The target was a SUEL-type lectin domain-containing protein from the sea squirt Ciona savignyi. Its site consisted mostly of loops, together with a short helical stretch.

Target sequence: MMKWLVVMMCFFYVVNARGSVDFCDGSRGEISCPIGKTILVYTAFYGRNNPGTCPGSNTQYNCQANGGDDYVKNACTGQNSCYLSSFDDILGDPCRGTTKYMHVDFECL

The binder was an antibody Fv, with these starting heavy and light chains: VH: QVQLVESGPGLVQPSQSLSITCTVSGFSLTNVDVHWVRQSPGKGLEWLGVILIGDTTNYNAAFISRLSITKDNSKSQVFFKMNSLQPNDTAVYYCDRNKVRNKYIDYWGQGTLVTVSA VL: DVLMTQSPLSLPVSLGDQASISCRSSQTLVDDYGNNYLEWYLQKPGQSPKLLIYKGSKRGYGVPDRFSGSGSGTDFTLKISRVEAEDLGVYYCFQSFGTSYTFGGGTKLEIK

Computed backbone of the complex, before any changes:
């Protein structure tokens, strides 16, 4: 359903479409826009809402931490690029032992 | 000195709500999770729920329909509310500290006895 | 809900004996990194519970080395190599995996 799927490692640039990115638990990631554009974050969440993203041995997929939106918006909106990590320590662990991810829905404007 | 102190009503009538305030000192609520646990002679220790540093709550499934945990970091207080009490809810209620990185309970409150009259 | 089964319910001992307490979980408590979300607590008479063991096998701060935890996944054991009078009380295992946590039913360690 997404027009662009952007898989963000530390060095990727995001093109001019609304997209999303997943950062698996324990990863660091960067969201970057092309030169002259800035990030607009629509939504973000930390947890697990499906069995397939960042697969692991655990399949509990009905958990989400509060505050993911605010964390990512504060770090990223209005910036050309932003750096995201350490989600349990910032947002709390909403489901121990489950592999979690930070999902960010954003656009470069 | 790390301290958690539960303040509750002591006696509650059947079908009424229970409110307990946990007042903490010696640490900030912004970097801990706070658990609620009760203890009764018939059931031993029962975990009731937790409020995480980001205000996310998880509840024991048996209590989720009648339990609410909130907090006010600026007042160093955690609030426990449970509805529709019955006599088998008589127990000592604890609030407990869990530092986020450790993922275990390192300090227990003194506990407050709540009796639900027959 | 994860069911936690402790045995025995009562464990009479003489001072100096070894003691062994079992805890079994209805679901696995180990994550992809090998961490076991299983703790042991001791509640002495008139006191709040105190941590003994976390992550299945790690001793808490100040806990004597006569206490050891072992096991992984669903089966866990707490051992006391030589029981002392200060060890008497009720032992609880506790699982903290996922979103809903569970205490075991307790094991009372008492003098024969």
């Amino acid at each position: 359903m997404m027009k662009w799927l952007v898989v963000m490692m530390c060095f990727f640039y995001v093109v001019n479409a609304r997209g999303s990115v997943d950062f698996c638990d324990g990863s660091r990631g960067e969201i970057s826009c092309p030169i002259g554009k800035t990030i607009l974050v629509y939504t973000a969440f930390y947890g697990r809402n499906n069995p397939g993203t960042c697969p692991g041995s655990n399949t509990q997929y009905n958990c989400q931490a509060n505050g993911g939106d605010d964390y990512v918006k504060n770090a990223c909106t209005g910036q050309n690029s932003c750096y995201l990590s350490s989600f349990d320590d910032i947002l709390g662990d909403p489901c121990r032992g489950t592999t979690k991810y930070m999902h960010v829905d954003f656009e470069c404007l | 000195q790390v301290q958690l102190v539960e303040s509750g009503p002591g006696l509650v009538q059947p079908s009424q709500s229970l409110s307990i305030t946990c007042t903490v000192s010696g640490f900030s609520l912004t970097n801990v999770d706070v658990h609620w646990v009760r203890q009764s002679p018939g059931k031993g220790l029962e975990w009731l729920g937790v409020i995480l540093i980001g205000d996310t709550t998880n509840y024991n499934a048996a209590f989720i329909s009648r339990l609410s945990i909130t907090k006010d970091n600026s007042k160093s207080q955690v609030f426990f509310k449970m509805n529709s009490l019955q006599p088998n809810d008589t127990a000592v209620y604890y609030c407990d500290r869990n530092k986020v990185r450790n993922k275990y309970i390192d300090y227990w409150g003194q506990g407050t006895l709540v009796t639900v009259s027959a | 809900d994860v069911l936690m089964t402790q045995s025995p319910l009562s464990l009479p001992v003489s001072l100096g004996d070894q003691a062994s307490i079992s805890c079994r979980s209805s679901q696995t408590l180990v994550d992809d990194y090998g961490n076991n979300y299983l703790e042991w607590y001791l509640q002495k008479p008139g006191q709040s519970p105190k941590l003994l063991i976390y992550k299945g096998s790690k001793r808490g701060y100040g806990v004597p080395d006569r206490f050891s935890g072992s096991g992984s996944g669903t089966d866990f054991t707490l051992k006391i190599s030589r029981v002392e009078a200060e060890d008497l009380g009720v032992y609880y295992c506790f699982q903290s995996f996922g979103t809903s946590y569970t205490f075991g039913g307790g094991t009372k360690l008492e003098i024969k």

Residues were numbered sequentially along each chain, not by an antibody scheme. The target's helical stretch ran from Asp88 to Leu91, while its loops contributed residues between Gly56 and Asn66 and between Gly92 and Thr99. All structures were predicted by computer, and all outcomes were computed at the interface rather than measured.

## Variant 1: heavy 31

With serine in place of heavy Asn31, in CDR-H1, the design ranked higher and became the running best. Neither residue made steady contact with the target, so the contacts did not explain the gain.

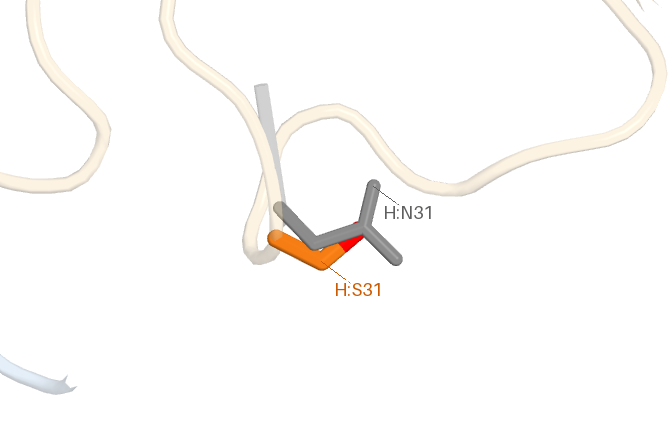
Serine (orange) in place of heavy Asn31 (gray), with no target residue (blue in other close-ups) near enough to be drawn. These views use one predicted model apiece and draw its polar contacts as dashes; the text counts only contacts that most of the models share.

## Variant 2: heavy 98 and light 99

Aspartate in place of heavy Asn98, in CDR-H3, came with serine in place of light Thr99, in CDR-L3. The pair ranked higher, and both were carried forward.

Heavy Asn98 had hydrogen-bonded to target Arg96. Aspartate made a salt bridge instead, and heavy Asp33 gained another to the same arginine. Light Ser99 only grazed target Pro94 and Cys95, whereas threonine had packed against Cys95. Light Ser96 and Tyr101 also lost contacts with the arginine. Better charge pairing plausibly outweighed these losses, though neither replacement was tested alone.

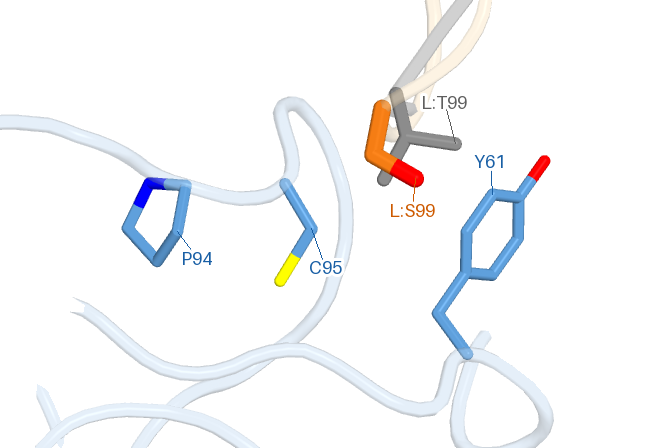
Serine in place of light Thr99, with target Tyr61, Pro94 and Cys95.

## Variant 3: light 101

Arginine in place of light Tyr101, in CDR-L3, ranked far lower than the running best. The tyrosine had lightly touched target Arg96, and its replacement put a second positive charge nearby, so repulsion may have contributed. Heavy Lys103 also stopped packing against target Asp93.

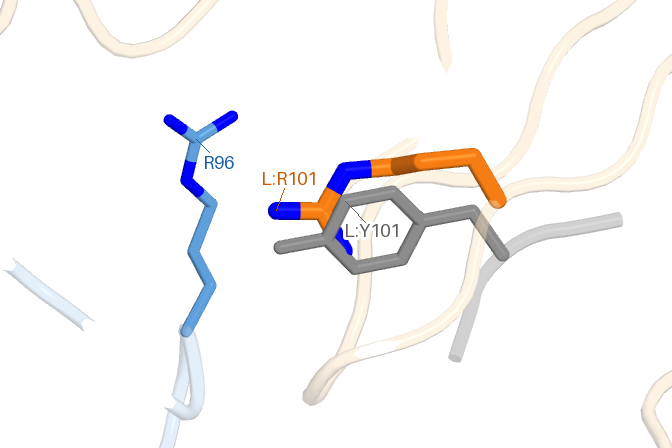
Arginine in place of light Tyr101, beside target Arg96.

## Variant 4: light 37 and 98

This variant combined phenylalanine in place of light Tyr37, in CDR-L1, with glutamine in place of light Gly98, in CDR-L3. It ranked far lower.

Both aromatic rings rested against target Arg96. Glutamine packed against target Gln60 but lacked glycine's backbone-to-backbone hydrogen bond with Arg96. Heavy Lys103 lost its backbone bond to that arginine too, while light Asp32 gained a hydrogen bond to target Thr99. Glycine may have permitted a favorable loop shape, but the missing tyrosine hydroxyl could also have mattered.

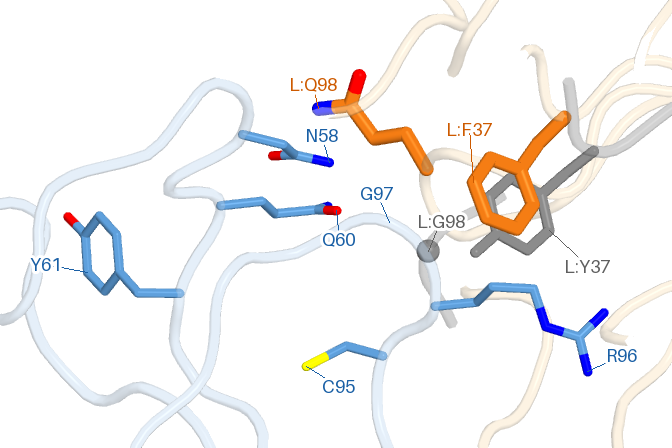
Phenylalanine in place of light Tyr37 and glutamine in place of light Gly98, with target Gln60, Cys95, Arg96 and Gly97.

## Variant 5: heavy 58 and light 37

Glycine in place of heavy Asn58, in CDR-H2, together with arginine in place of light Tyr37, ranked far lower. The asparagine had hydrogen-bonded to the backbone of target Pro94, and the tyrosine had lain against target Arg96. The variant could not be placed reliably on the target, so losing those contacts was only a possible explanation.

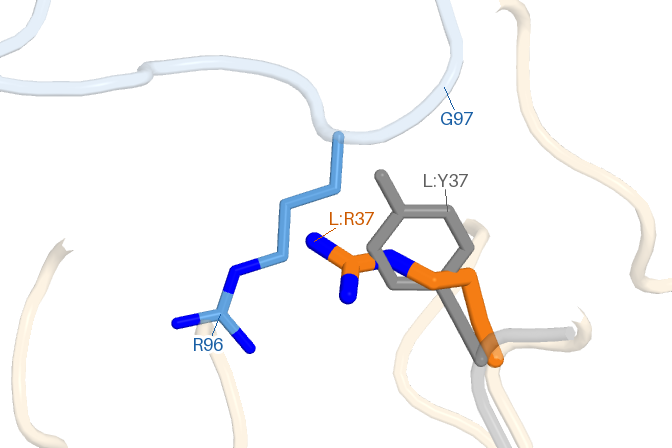
Arginine in place of light Tyr37, overlaid on the earlier design's pose, with target Arg96 and Gly97.

## Variant 6: light 101

With glutamate in place of light Tyr101, the design ranked far lower. An acid might have been expected to suit target Arg96, which the tyrosine had brushed, but no trustworthy arrangement of the complex emerged. Since both charges fared badly here, the position probably favored tyrosine's neutral aromatic ring.

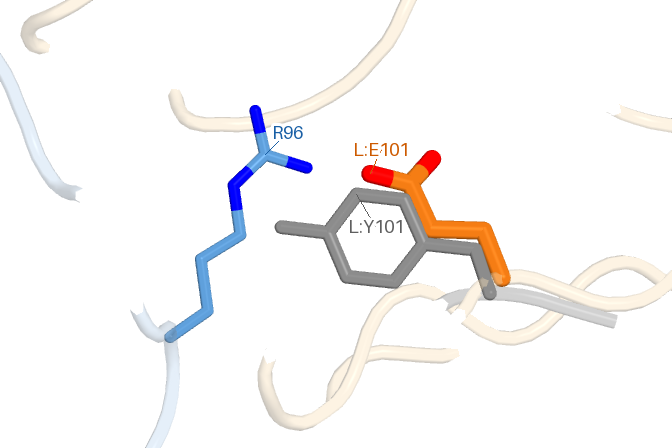
Glutamate in place of light Tyr101, with target Arg96.

## Variant 7: heavy 52

Isoleucine in place of heavy Leu52, in CDR-H2, ranked lower. Both side chains packed against target Gly92, Asp93 and Pro94, leaving the drop unexplained by contacts. Branching closer to the backbone may have fitted this loop less comfortably.

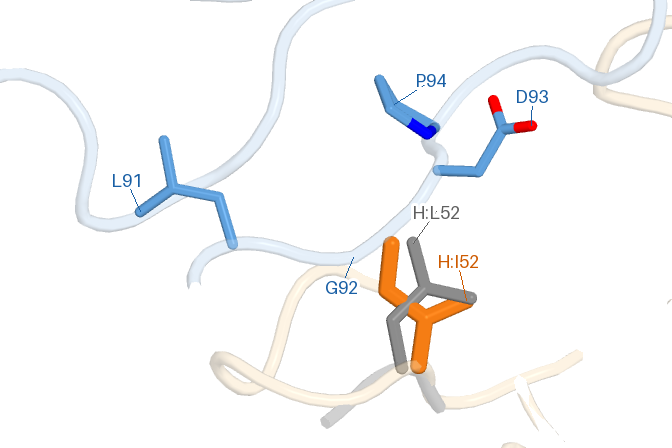
Isoleucine in place of heavy Leu52, with target Leu91 through Pro94.

## Variant 8: heavy 101

The variant carrying tryptophan in place of heavy Arg101, in CDR-H3, ranked lower. Arginine had only skimmed target Asp89 in the running best. Tryptophan packed against it, and heavy Ile53 gained packing with target Leu91. The added contact apparently did not compensate for putting a bulky neutral ring where a positive charge had faced an acid.

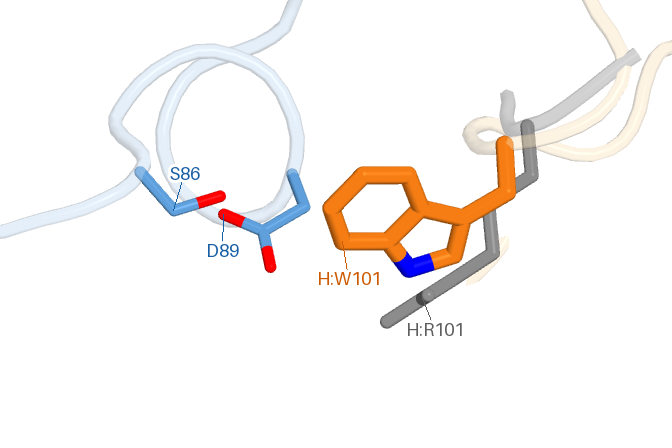
Tryptophan in place of heavy Arg101, with target Ser86 and Asp89.

## Variant 9: heavy 56 and light 99

Valine in place of heavy Thr56, in CDR-H2, was paired with glycine in place of light Ser99, and the result ranked far lower. Threonine had packed against target Ala65 and Asn66 and hydrogen-bonded to the Asn66 backbone, while serine had made glancing contact with target Pro94 and Cys95. The new complex was too uncertain to interpret, and this variant alone could not separate the replacements.

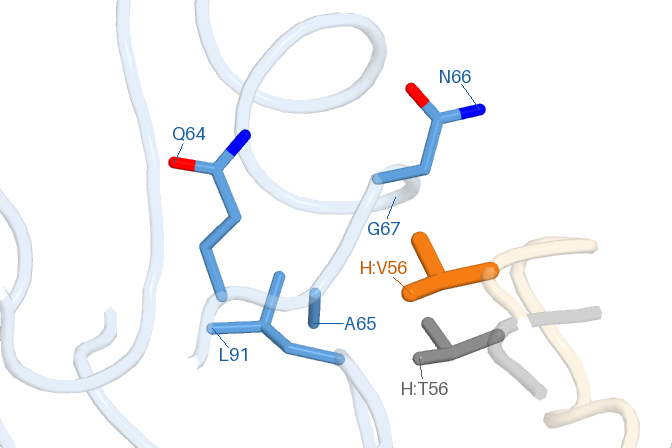
Valine in place of heavy Thr56, with target Gln64 through Gly67 and Leu91.

## Variant 10: heavy 56

On its own, valine in place of heavy Thr56 ranked far lower. Valine, similar in shape but lacking the hydroxyl, kept the packing with target Ala65 and Asn66 and lost the hydrogen bond. Heavy Leu52 also lost its packing with target Gly92 and Asp93. The hydroxyl therefore seemed to help seat CDR-H2, and its removal could have sufficed for the previous variant's fall.

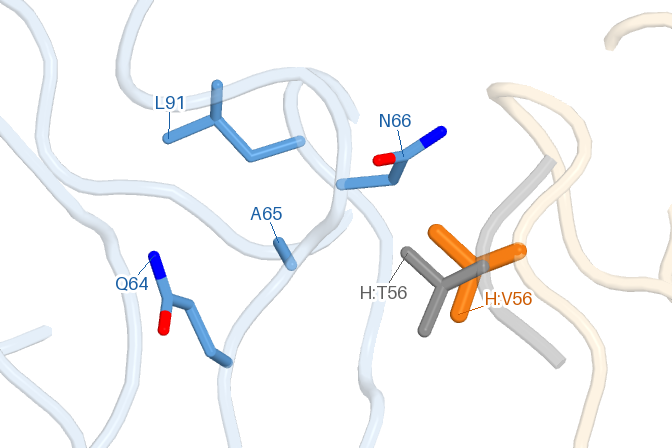
Valine in place of heavy Thr56, with target Gln64, Ala65, Asn66 and Leu91.

## Variant 11: heavy 101

Lysine in place of heavy Arg101 ranked about level, and the running best kept arginine. The faint contact with target Asp89 gave way to no steady contact at all. Taken with the tryptophan result, this suggested that a flexible, positive side chain mattered more here than close packing.

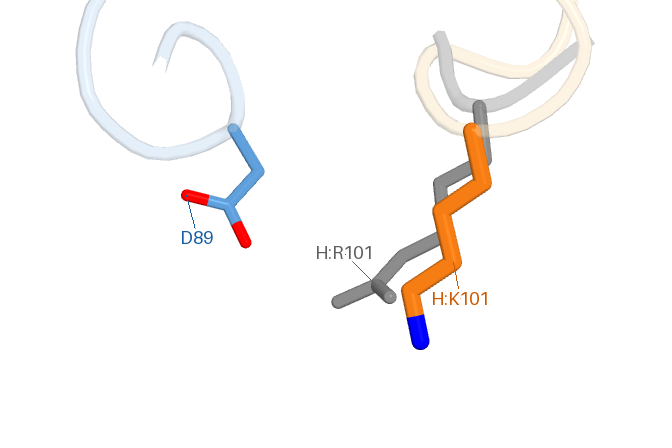
Lysine in place of heavy Arg101, with target Asp89.

## Variant 12: heavy 53

Valine in place of heavy Ile53, in CDR-H2, ranked higher and was carried into the running best. Isoleucine had packed against target Asp89, Ile90 and Gly92, whereas valine only brushed the stretch from Asp88 to Gly92.

Next door, heavy Gly54 gained a backbone-to-backbone hydrogen bond with target Leu91. Light Tyr101 regained packing with target Arg96, although heavy Lys103 lost its backbone bond to that residue. The smaller side chain may have let the two backbones approach more closely.

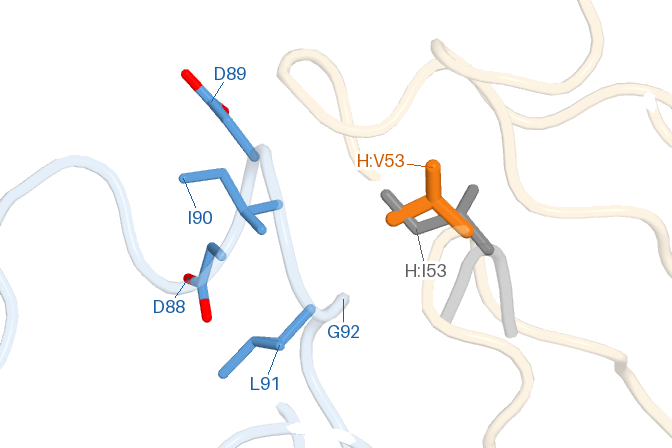
Valine in place of heavy Ile53, with target Asp88 through Gly92.

## Variant 13: heavy 58 and light 37

With serine in place of heavy Asn58 and lysine in place of light Tyr37, the design ranked far lower. Neither new residue held a steady contact, so the bond to target Pro94 and the ring's packing against target Arg96 disappeared. Light Ser96 and Tyr101 also lost contacts with that arginine.

New hydrogen bonds, from heavy Lys103 to target Arg96 and from light Asp32 to target Gly97 and Thr99, apparently did not compensate. Either replacement, or both, could have caused the fall.

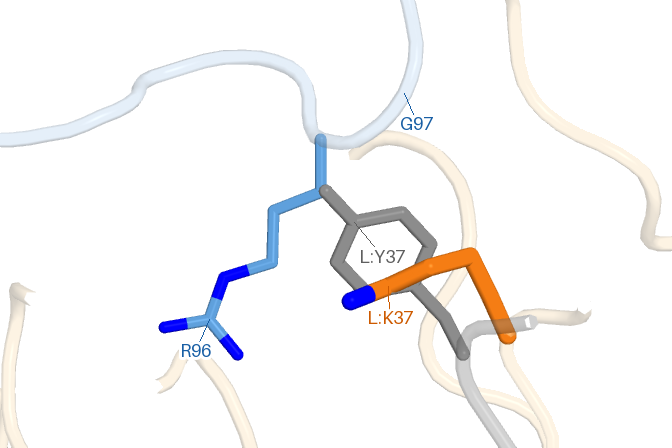
Lysine in place of light Tyr37, with target Arg96 and Gly97.

## Variant 14: light 32

Serine in place of light Asp32, in CDR-L1, ranked far lower. Aspartate had packed against target Ser57 and hydrogen-bonded to both its backbone and side chain. Serine merely grazed target Gly56 and Ser57, probably lacking the carboxylate's reach and paired oxygens. The drop came despite a regained backbone bond from heavy Lys103 to target Arg96 and packing of light Tyr37 against target Gly97.

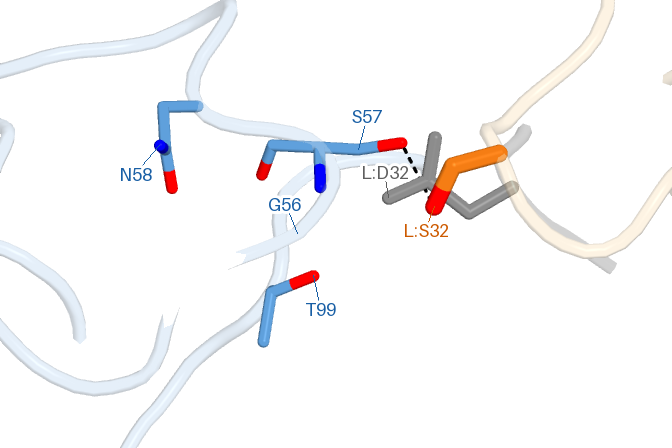
Serine in place of light Asp32, with target Gly56, Ser57, Asn58 and Thr99.

## Variant 15: heavy 53 and 54

Isoleucine in place of heavy Val53 and threonine in place of heavy Gly54 together ranked far lower. Isoleucine resumed its earlier packing. Where glycine had bonded backbone to backbone with target Leu91, threonine packed against Leu91 and hydrogen-bonded to its backbone and that of target Asn66.

Heavy Val100 gained packing with target Asp89, but heavy Leu52 lost it with target Gly92. Light Ser96 and Ser99 lost hydrogen bonds to target Arg96 and Gln60, respectively. The added bulk may have shifted the wider interface, though threonine was never tested alone.

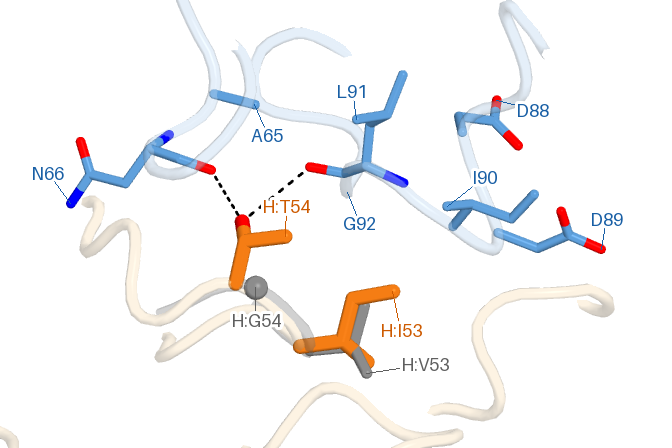
Isoleucine in place of heavy Val53 and threonine in place of heavy Gly54, with target Ala65, Asn66 and Asp88 through Gly92.

## The overall best and its lessons

Variant 12 was the overall best, ranking far higher than the start, with a confidently predicted interface. It carried four replacements: heavy Ser31, Val53 and Asp98, and light Ser99.

Final sequences: VH: QVQLVESGPGLVQPSQSLSITCTVSGFSLTSVDVHWVRQSPGKGLEWLGVILVGDTTNYNAAFISRLSITKDNSKSQVFFKMNSLQPNDTAVYYCDRDKVRNKYIDYWGQGTLVTVSA VL: DVLMTQSPLSLPVSLGDQASISCRSSQTLVDDYGNNYLEWYLQKPGQSPKLLIYKGSKRGYGVPDRFSGSGSGTDFTLKISRVEAEDLGVYYCFQSFGSSYTFGGGTKLEIK

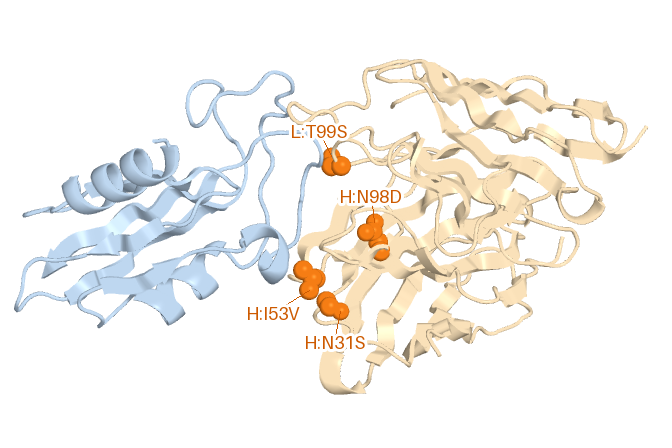
The whole final complex, with the target pale blue, the binder pale orange and side chains differing from the start as orange spheres.

The predictions favored surrounding target Arg96 with complementary groups: acids at heavy 33 and 98, tyrosines at light 37 and 101, and hydrogen bonds from light Ser96 and the Gly98 backbone. Positive side chains suited the target's acids, with heavy Lys103 bridging to Asp88 and Asp93, and heavy Arg101, where lysine was tolerated, bridging to Asp89.

They also favored polar anchors: light Asp32 at target Ser57, heavy Thr56 at target Asn66 and, less certainly, heavy Asn58 at target Pro94. Along target Leu91 to Pro94, the preferred heavy residues were Leu52 followed by compact Val53 and Gly54. The changes to avoid were either charge at light 101, isoleucine at heavy 52, tryptophan at heavy 101, added bulk across heavy 53 and 54, and loss of the hydrogen bonds at light 32 or heavy 56.